The binder covered a surface made of two helical stretches and the loop between them, on an HTH GntR-type domain-containing protein from Pseudomonadota. The helices offered nonpolar side chains flanked by charged ones, while the loop presented aromatic rings, a proline and exposed backbone groups.

Target sequence: MADDKTSEPMGPATASERVYREIKRLLMEEYWPRGTHLHPGKIAEMLSITKSSTAVREALYRLLGEGMVAHMEGRGFYVP

Starting sequence of the 90-residue helical minibinder: SPPETAEELIRRFMEDYGMTFPYPFHRAERLPPEERERMLRGTLAEVRRLEPEIRRVLRALEASGSDSRVVRRQKRVFREALRYLEEAER

A model of the two together, with the target as the first chain:
């Protein structure tokens, strides 16, 4: 079913918020096992909300601050 | 070294073969029947491509004895995907 949001074009902030909500939902549903790497480019392709890996990274950083994902330098984001 | 756990097998499957396959089946669980059917049919090419690995991992998950939510969901998704593939090939 199509999302019936406003007529405004998708911007990075809007896309990042939609990505954030979907990733958070998937995390709460335990869609990924612990330790799964969360690659921004692959997630962008998977969700088909945006092609921008930057928007996905913004969402992941927000989730990191909320304790929902983990991050390690050189390793990237992953499911805790 | 110890054998891989069921969850490790699922993790590697998702990392090795793309995050796109189980996701349409997961999302479709919440859709009306016609929308579910359309979405699942749209993934059949991927399921066909991955069929040997899906069968291998499913067999290992079934043998594992794990009752975790991740394992139960993944077994259900794999079984449904294989059923759709078999029906499409009849």
């Amino acid at each position: 079913m199509a999302d019936d949001k406003t007529s405004e074009p998708m911007g990075p902030a809007t896309a990042s918020e939609r990505v954030y909500r979907e990733i958070k939902r998937l995390l709460m549903e335990e869609y990924w096992p612990r330790g799964t790497h969360l690659h921004p480019g692959k997630i962008a392709e998977m969700l088909s909300i945006t092609k921008s890996s930057t928007a996905v990274r913004e969402a992941l950083y927000r989730l990191l601050g909320e304790g929902m994902v983990a991050h390690m330098e050189g390793r990237g984001f992953y499911v805790p | 070294s110890p054998p891989e756990t069921a969850e490790e097998l699922i993790r590697r499957f998702m990392e090795d073969y793309g995050m796109t396959f189980p996701y349409p089946f997961h999302r479709a669980e919440r859709l009306p029947p016609e929308e579910r059917e359309r979405m699942l049919r749209g993934t059949l090419a991927e399921v066909r491509r991955l069929e040997p690995e899906i069968r291998r991992v499913l067999r290992a998950l079934e043998a594992s004895g794990s009752d975790s939510r991740v394992v139960r969901r993944q077994k259900r998704v794999f079984r449904e995907a294989l059923r759709y593939l078999e029906e499409a090939e009849r």

All structures and outcomes here were computed, not measured, and each effect came from comparing predicted interfaces.

In the starting complex, helix 1 of the binder lay along the target loop, with Ile10 and Arg11 against target Pro33. Helix 2 set Met19 and Tyr23 against a nonpolar patch that included target Leu26, Ile43, Met46 and Leu47. Helix 4 met the loop through Val70 and Arg73. Each mutant was compared with the parent sequence, meaning the best design up to that point.

## Mutant R69E

With R69E, the binder was predicted to bind the target far more loosely than the parent sequence did. Arg69, in binder helix 4, had only grazed target Glu29 and Glu30, yet the mutant could not be placed on the target with confidence. A negative charge beside two glutamates may have been repelled, and a favorable long-range attraction was probably lost with the arginine. The substitution was discarded.

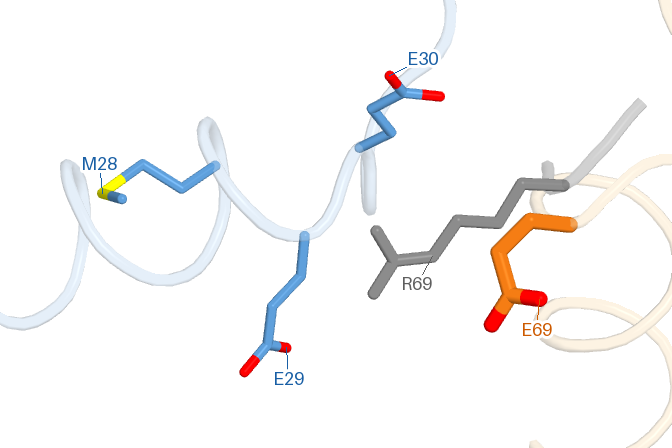
R69E near target Met28, Glu29 and Glu30, with the old side chain in gray, the new one in orange and target residues in blue. Only one of the repeated predictions is pictured each time, with dashes for its possible hydrogen bonds; a bond that most other predictions lack is treated as absent in the text.

## Mutant E7M

The binder with E7M fell far short of the parent sequence in the prediction. Glu7, in binder helix 1, had made only glancing contact with target Pro33. Methionine might seem a better partner for a proline ring, but no reliable binding arrangement emerged. So light a contact did not explain the loss, and Glu7 was retained.

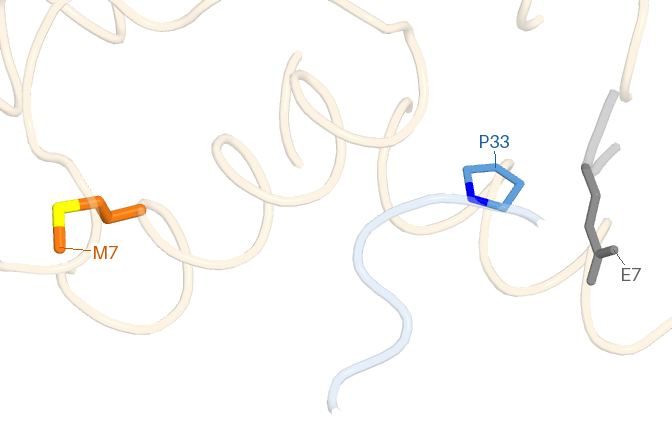
E7M beside target Pro33, with the mutant overlaid on the parent's pose.

## Mutant P24A

P24A was predicted to enhance affinity. Neither proline nor alanine at this position in binder helix 2 touched the target consistently, and nearby Pro22 eased away from target Tyr31, so the contacts did not account for the gain. Alanine restores a backbone NH and favors helices, which may have helped the segment carrying binder Tyr23. This mutant became the parent sequence.

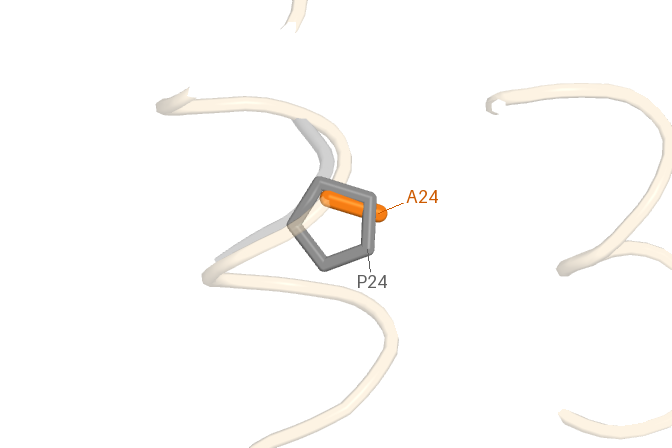
P24A, with no target residue close enough to be drawn.

## Mutant Y23H

Carrying Y23H, the binder formed a weaker predicted interaction than the parent sequence. Tyr23, in binder helix 2, had hydrogen-bonded to target Glu22 and lain against Glu22, Leu26, Met46 and Leu47, while its backbone bonded to Tyr31. Histidine kept the hydrogen bonds and the nonpolar partners but no longer packed against Glu22. Its smaller, more polar ring probably filled the site less well, and tyrosine stayed.

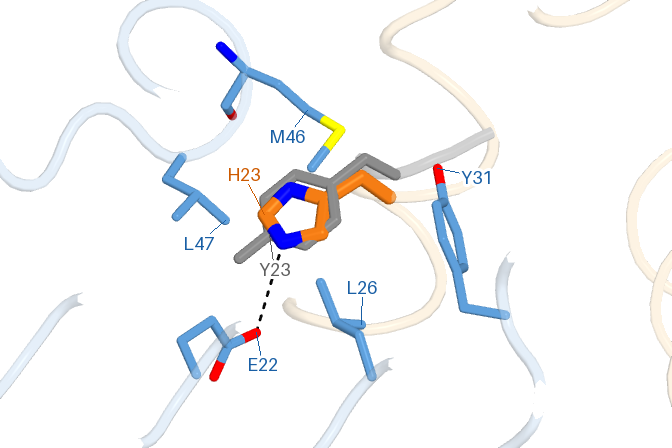
Y23H among target Glu22, Leu26, Tyr31, Met46 and Leu47.

## Mutant Y23R/R69D

With Y23R and R69D together, the modelled binder performed far worse than the parent sequence. No dependable complex was predicted, leaving no new contacts to examine. Arginine replaced the binder's aromatic ring beside target Leu26, Met46 and Leu47, while aspartate brought negative charge toward target Glu29 and Glu30. Either change could have been harmful, and their effects could not be separated. Neither was kept.

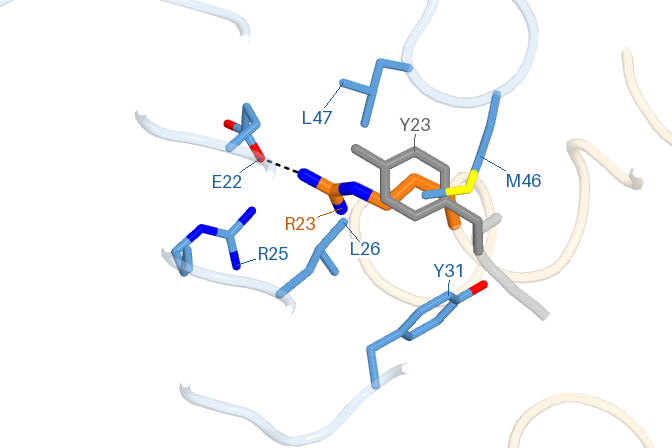
Y23R from the double mutant, with target Glu22, Arg25, Leu26, Tyr31, Met46 and Leu47.

## Mutant M14Q

M14Q made the predicted binding looser. Met14, in binder helix 1, had rested against target Tyr31 and Trp32, whereas glutamine only brushed those residues and Pro33. The two side chains are similar in length, so the loss probably reflected the poorer match of a polar amide to this largely nonpolar stretch of the loop. The parent sequence was unchanged.

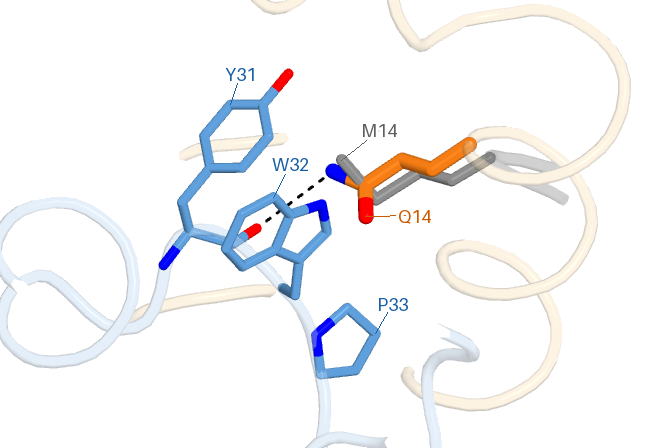
M14Q beside target Tyr31, Trp32 and Pro33.

## Mutant P22A

The binder with P22A roughly matched the parent sequence in the prediction. Proline and alanine at this position in binder helix 2 both made marginal contact with target Tyr31. The proline ring was apparently dispensable when another small residue took its place, but with no gain to carry forward, Pro22 remained.

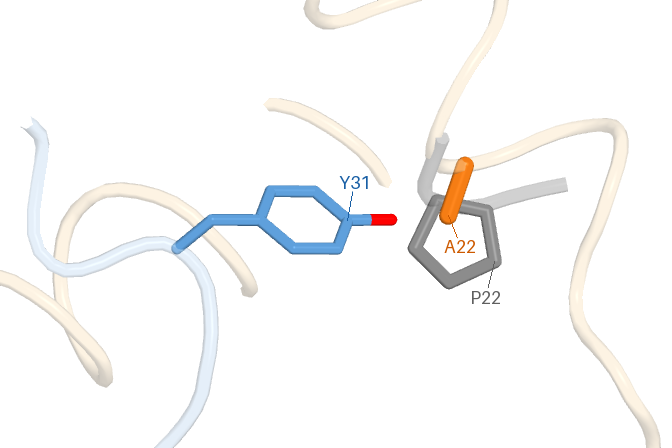
P22A next to target Tyr31.

## Mutant E7D

E7D was predicted to preserve affinity. Aspartate in binder helix 1 skimmed target Pro33 much as glutamate had. Set beside E7M, this suggested that charge or polarity mattered more here than side-chain length. The substitution was not adopted.

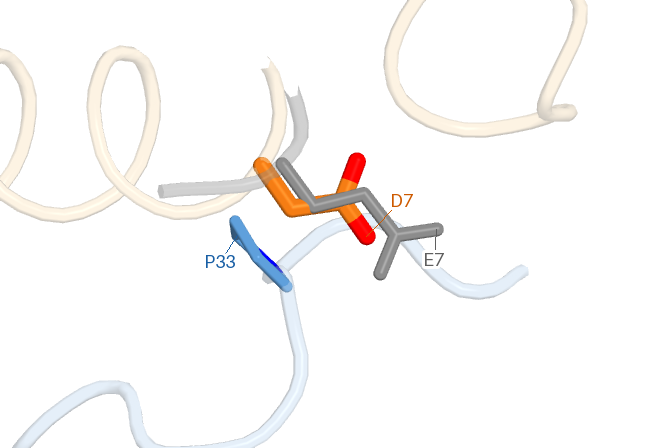
E7D next to target Pro33.

## Mutant R69Y

Carrying R69Y, the binder formed a much weaker computed interaction than the parent sequence. The light contact of binder Arg69 with target Glu29 and Glu30 gave way to a complex with no well-defined arrangement. Because tyrosine is neutral, repulsion could not explain every result at this position. The feature common to all of them was loss of arginine, whose positive charge plausibly complemented this acidic edge. Arg69 was retained.

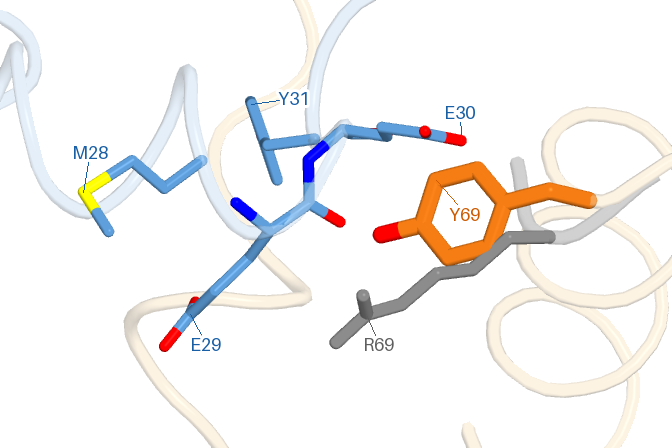
R69Y overlaid on the parent's pose, near target Met28, Glu29, Glu30 and Tyr31.

## Mutant V77L

With V77L, the modelled binder outperformed the parent sequence. Val77, in binder helix 4, had made no consistent contact, but the longer leucine just reached target Tyr31. Binder Gln74 also gained a hydrogen bond to the backbone of Tyr31, while Arg73 lost its bond to the backbone of Glu30. The benefit may have come from a small resettling of helix 4 as much as from the leucine contact itself. V77L joined P24A in the parent sequence.

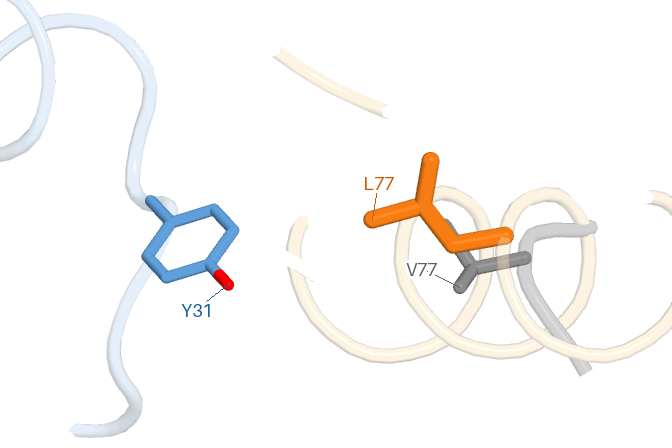
V77L near target Tyr31.

## Mutant P22F

With P22F, the binder was expected to hold the target far more loosely. Phenylalanine in binder helix 2 pressed against target Tyr31, which proline had hardly reached. Binder Glu15 gained contacts with target His37 and Lys42, and Met19 with Trp32, but binder Arg73 lost its packing against Tyr31. Since alanine had been tolerated, the large ring may have crowded the space that helix 4 used around Tyr31. Added contacts were no guarantee of a better interface, and the substitution was dropped.

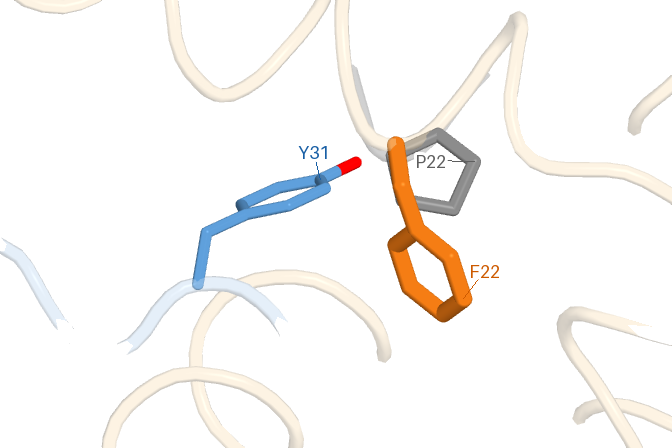
P22F beside target Tyr31.

## Mutant E15L

The binder with E15L was predicted to be about level with the parent sequence. Glu15, in binder helix 1, had hydrogen-bonded to the backbone of target His37. Leucine lost that bond but used its own backbone to bond to target Lys42. Elsewhere, binder Glu7 settled against Pro33, Arg11 bonded to the backbone of Arg34, and Arg30 formed a salt bridge with Glu29. These gains may have offset the loss, and the parent sequence stood.

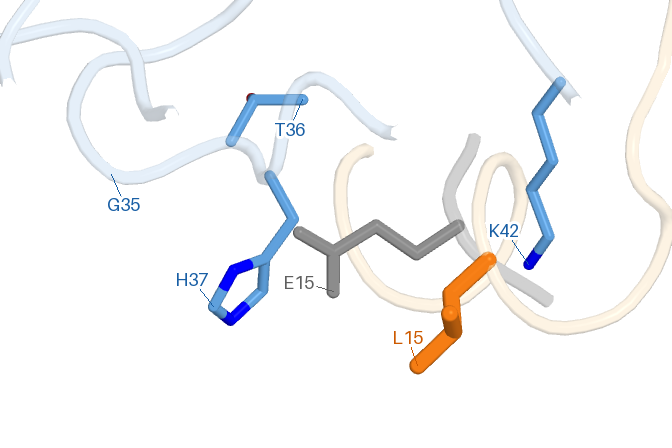
E15L with target Gly35, Thr36, His37 and Lys42.

## Mutant M14L/E15D

The pair M14L and E15D was predicted to enhance affinity. In binder helix 1, Leu14 gave up methionine's close packing against target Tyr31 and Trp32 for light contact with Trp32, Thr36 and Lys42. Asp15 exchanged the bond to His37 for a backbone hydrogen bond and a salt bridge with target Lys42.

Binder Glu7, Arg11 and Met19 gained contacts with target Pro33, the Arg34 backbone and Met46, respectively. Binder Arg73 lost its packing against Glu29, and Gln74 its bond to Tyr31. The shorter side chains may have let helix 1 sit more favorably while keeping position 14 nonpolar. Neither substitution was tested alone, so the credit belonged to the pair, and both entered the parent sequence.

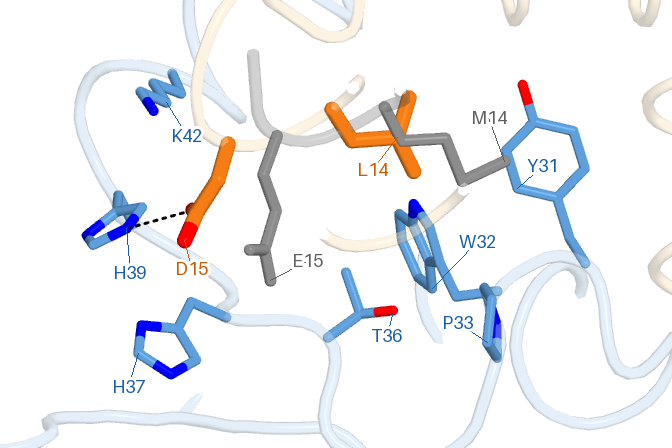
M14L and E15D with target Tyr31, Trp32, Pro33, Thr36, His37, His39 and Lys42.

## Mutant E7I

Carrying E7I, the binder formed a far weaker predicted interaction than the parent sequence. Binder Glu7 now rested against target Pro33, but with isoleucine the binder's placement became uncertain. Both hydrophobic replacements had thus fared badly, whereas aspartate had been tolerated. An acidic residue seemed to be preferred, although the contacts did not show why, and Glu7 stayed.

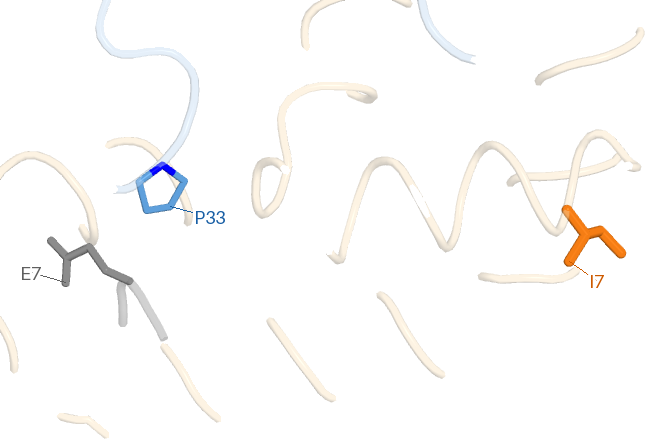
E7I beside target Pro33, with the mutant overlaid on the parent's pose.

## Mutant Q74Y

With Q74Y, the modelled binder surpassed the parent sequence. Gln74, in binder helix 4, no longer had a lasting contact with the target. Tyrosine both lay against target Tyr31 and hydrogen-bonded to its backbone, a combination that probably suited a loop offering aromatic surface beside exposed peptide groups. Binder Met19 also gained contact with target Ile43, while Val70 lost contact with Glu30. Q74Y was added to the parent sequence.

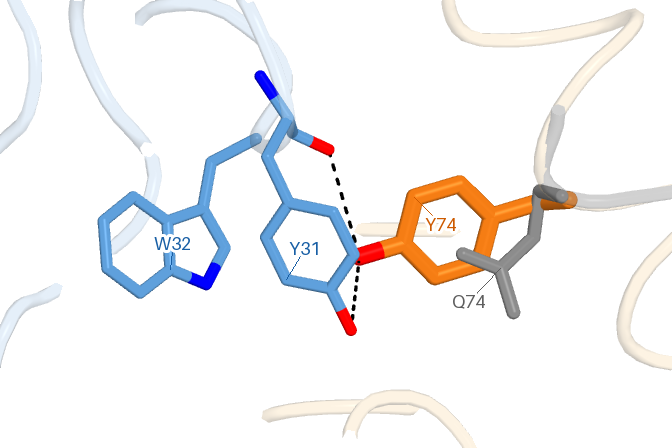
Q74Y beside target Tyr31 and Trp32.

## Mutant R11N

With R11N, the binder was predicted to hold the target about as tightly as the parent sequence did. Arg11, in binder helix 1, had lain along target Pro33, Gly35 and Thr36 and bonded to the backbone of Arg34. Asparagine lost the Gly35 contact, kept the others and added a hydrogen bond to Thr36. Hydrogen bonding to the loop therefore seemed to matter more than positive charge. Arg11 was left in place.

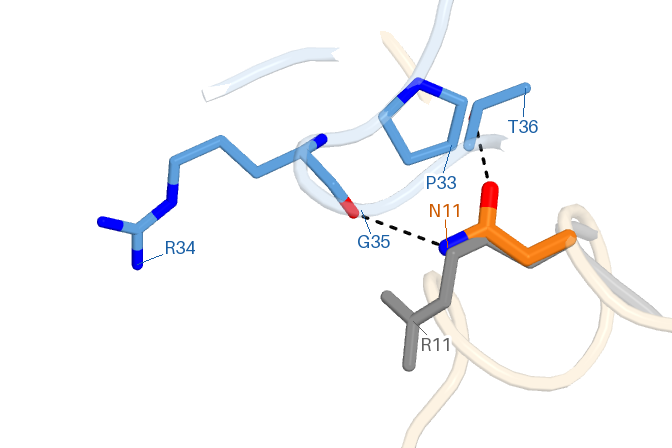
R11N with target Pro33, Arg34, Gly35 and Thr36.

## The final design

The best design overall carried M14L, E15D, P24A, Q74Y and V77L. Its interface was modelled with confidence, and it was predicted to bind far better than the starting design.

Final sequence: SPPETAEELIRRFLDDYGMTFPYAFHRAERLPPEERERMLRGTLAEVRRLEPEIRRVLRALEASGSDSRVVRRYKRLFREALRYLEEAER

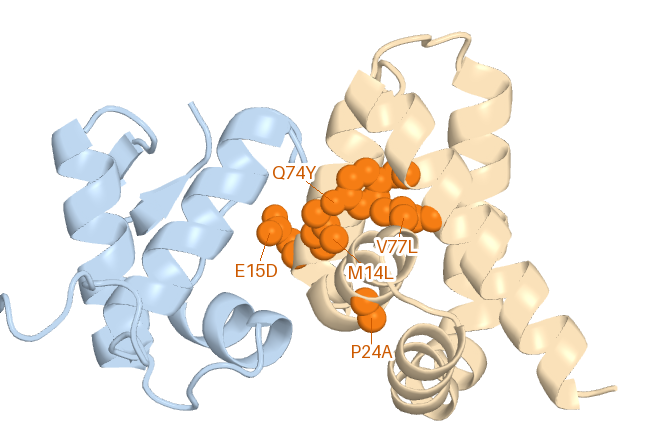
The final complex, with the target in pale blue, the binder in pale orange and side chains that differ from the start as orange spheres.

## What the predictions favored

On the target's helices, the predictions favored binder Tyr23, which covered Leu26, Met46 and Leu47 while bonding to Glu22, with Met19 alongside against Ile43 and Met46. Around target Tyr31, they favored tyrosine at binder position 74, leucine at 77 and a small residue at 22. Binder His26 and Arg73 bordered the same ring and hydrogen-bonded to Glu29, while Ile10 and Val70 covered Pro33, though none of these was varied.

In binder helix 1, the preferred residues were an acid at position 7, a hydrogen-bond donor at 11, and Leu14 paired with Asp15 near target Lys42. Alanine at 24 and arginine at 69 were also favored, despite making little or no direct contact. The changes to avoid, according to the predictions, were a hydrophobic residue at 7, a polar amide at 14, a bulky ring at 22, a smaller and more polar ring at 23, and loss of the arginine facing target Glu29 and Glu30.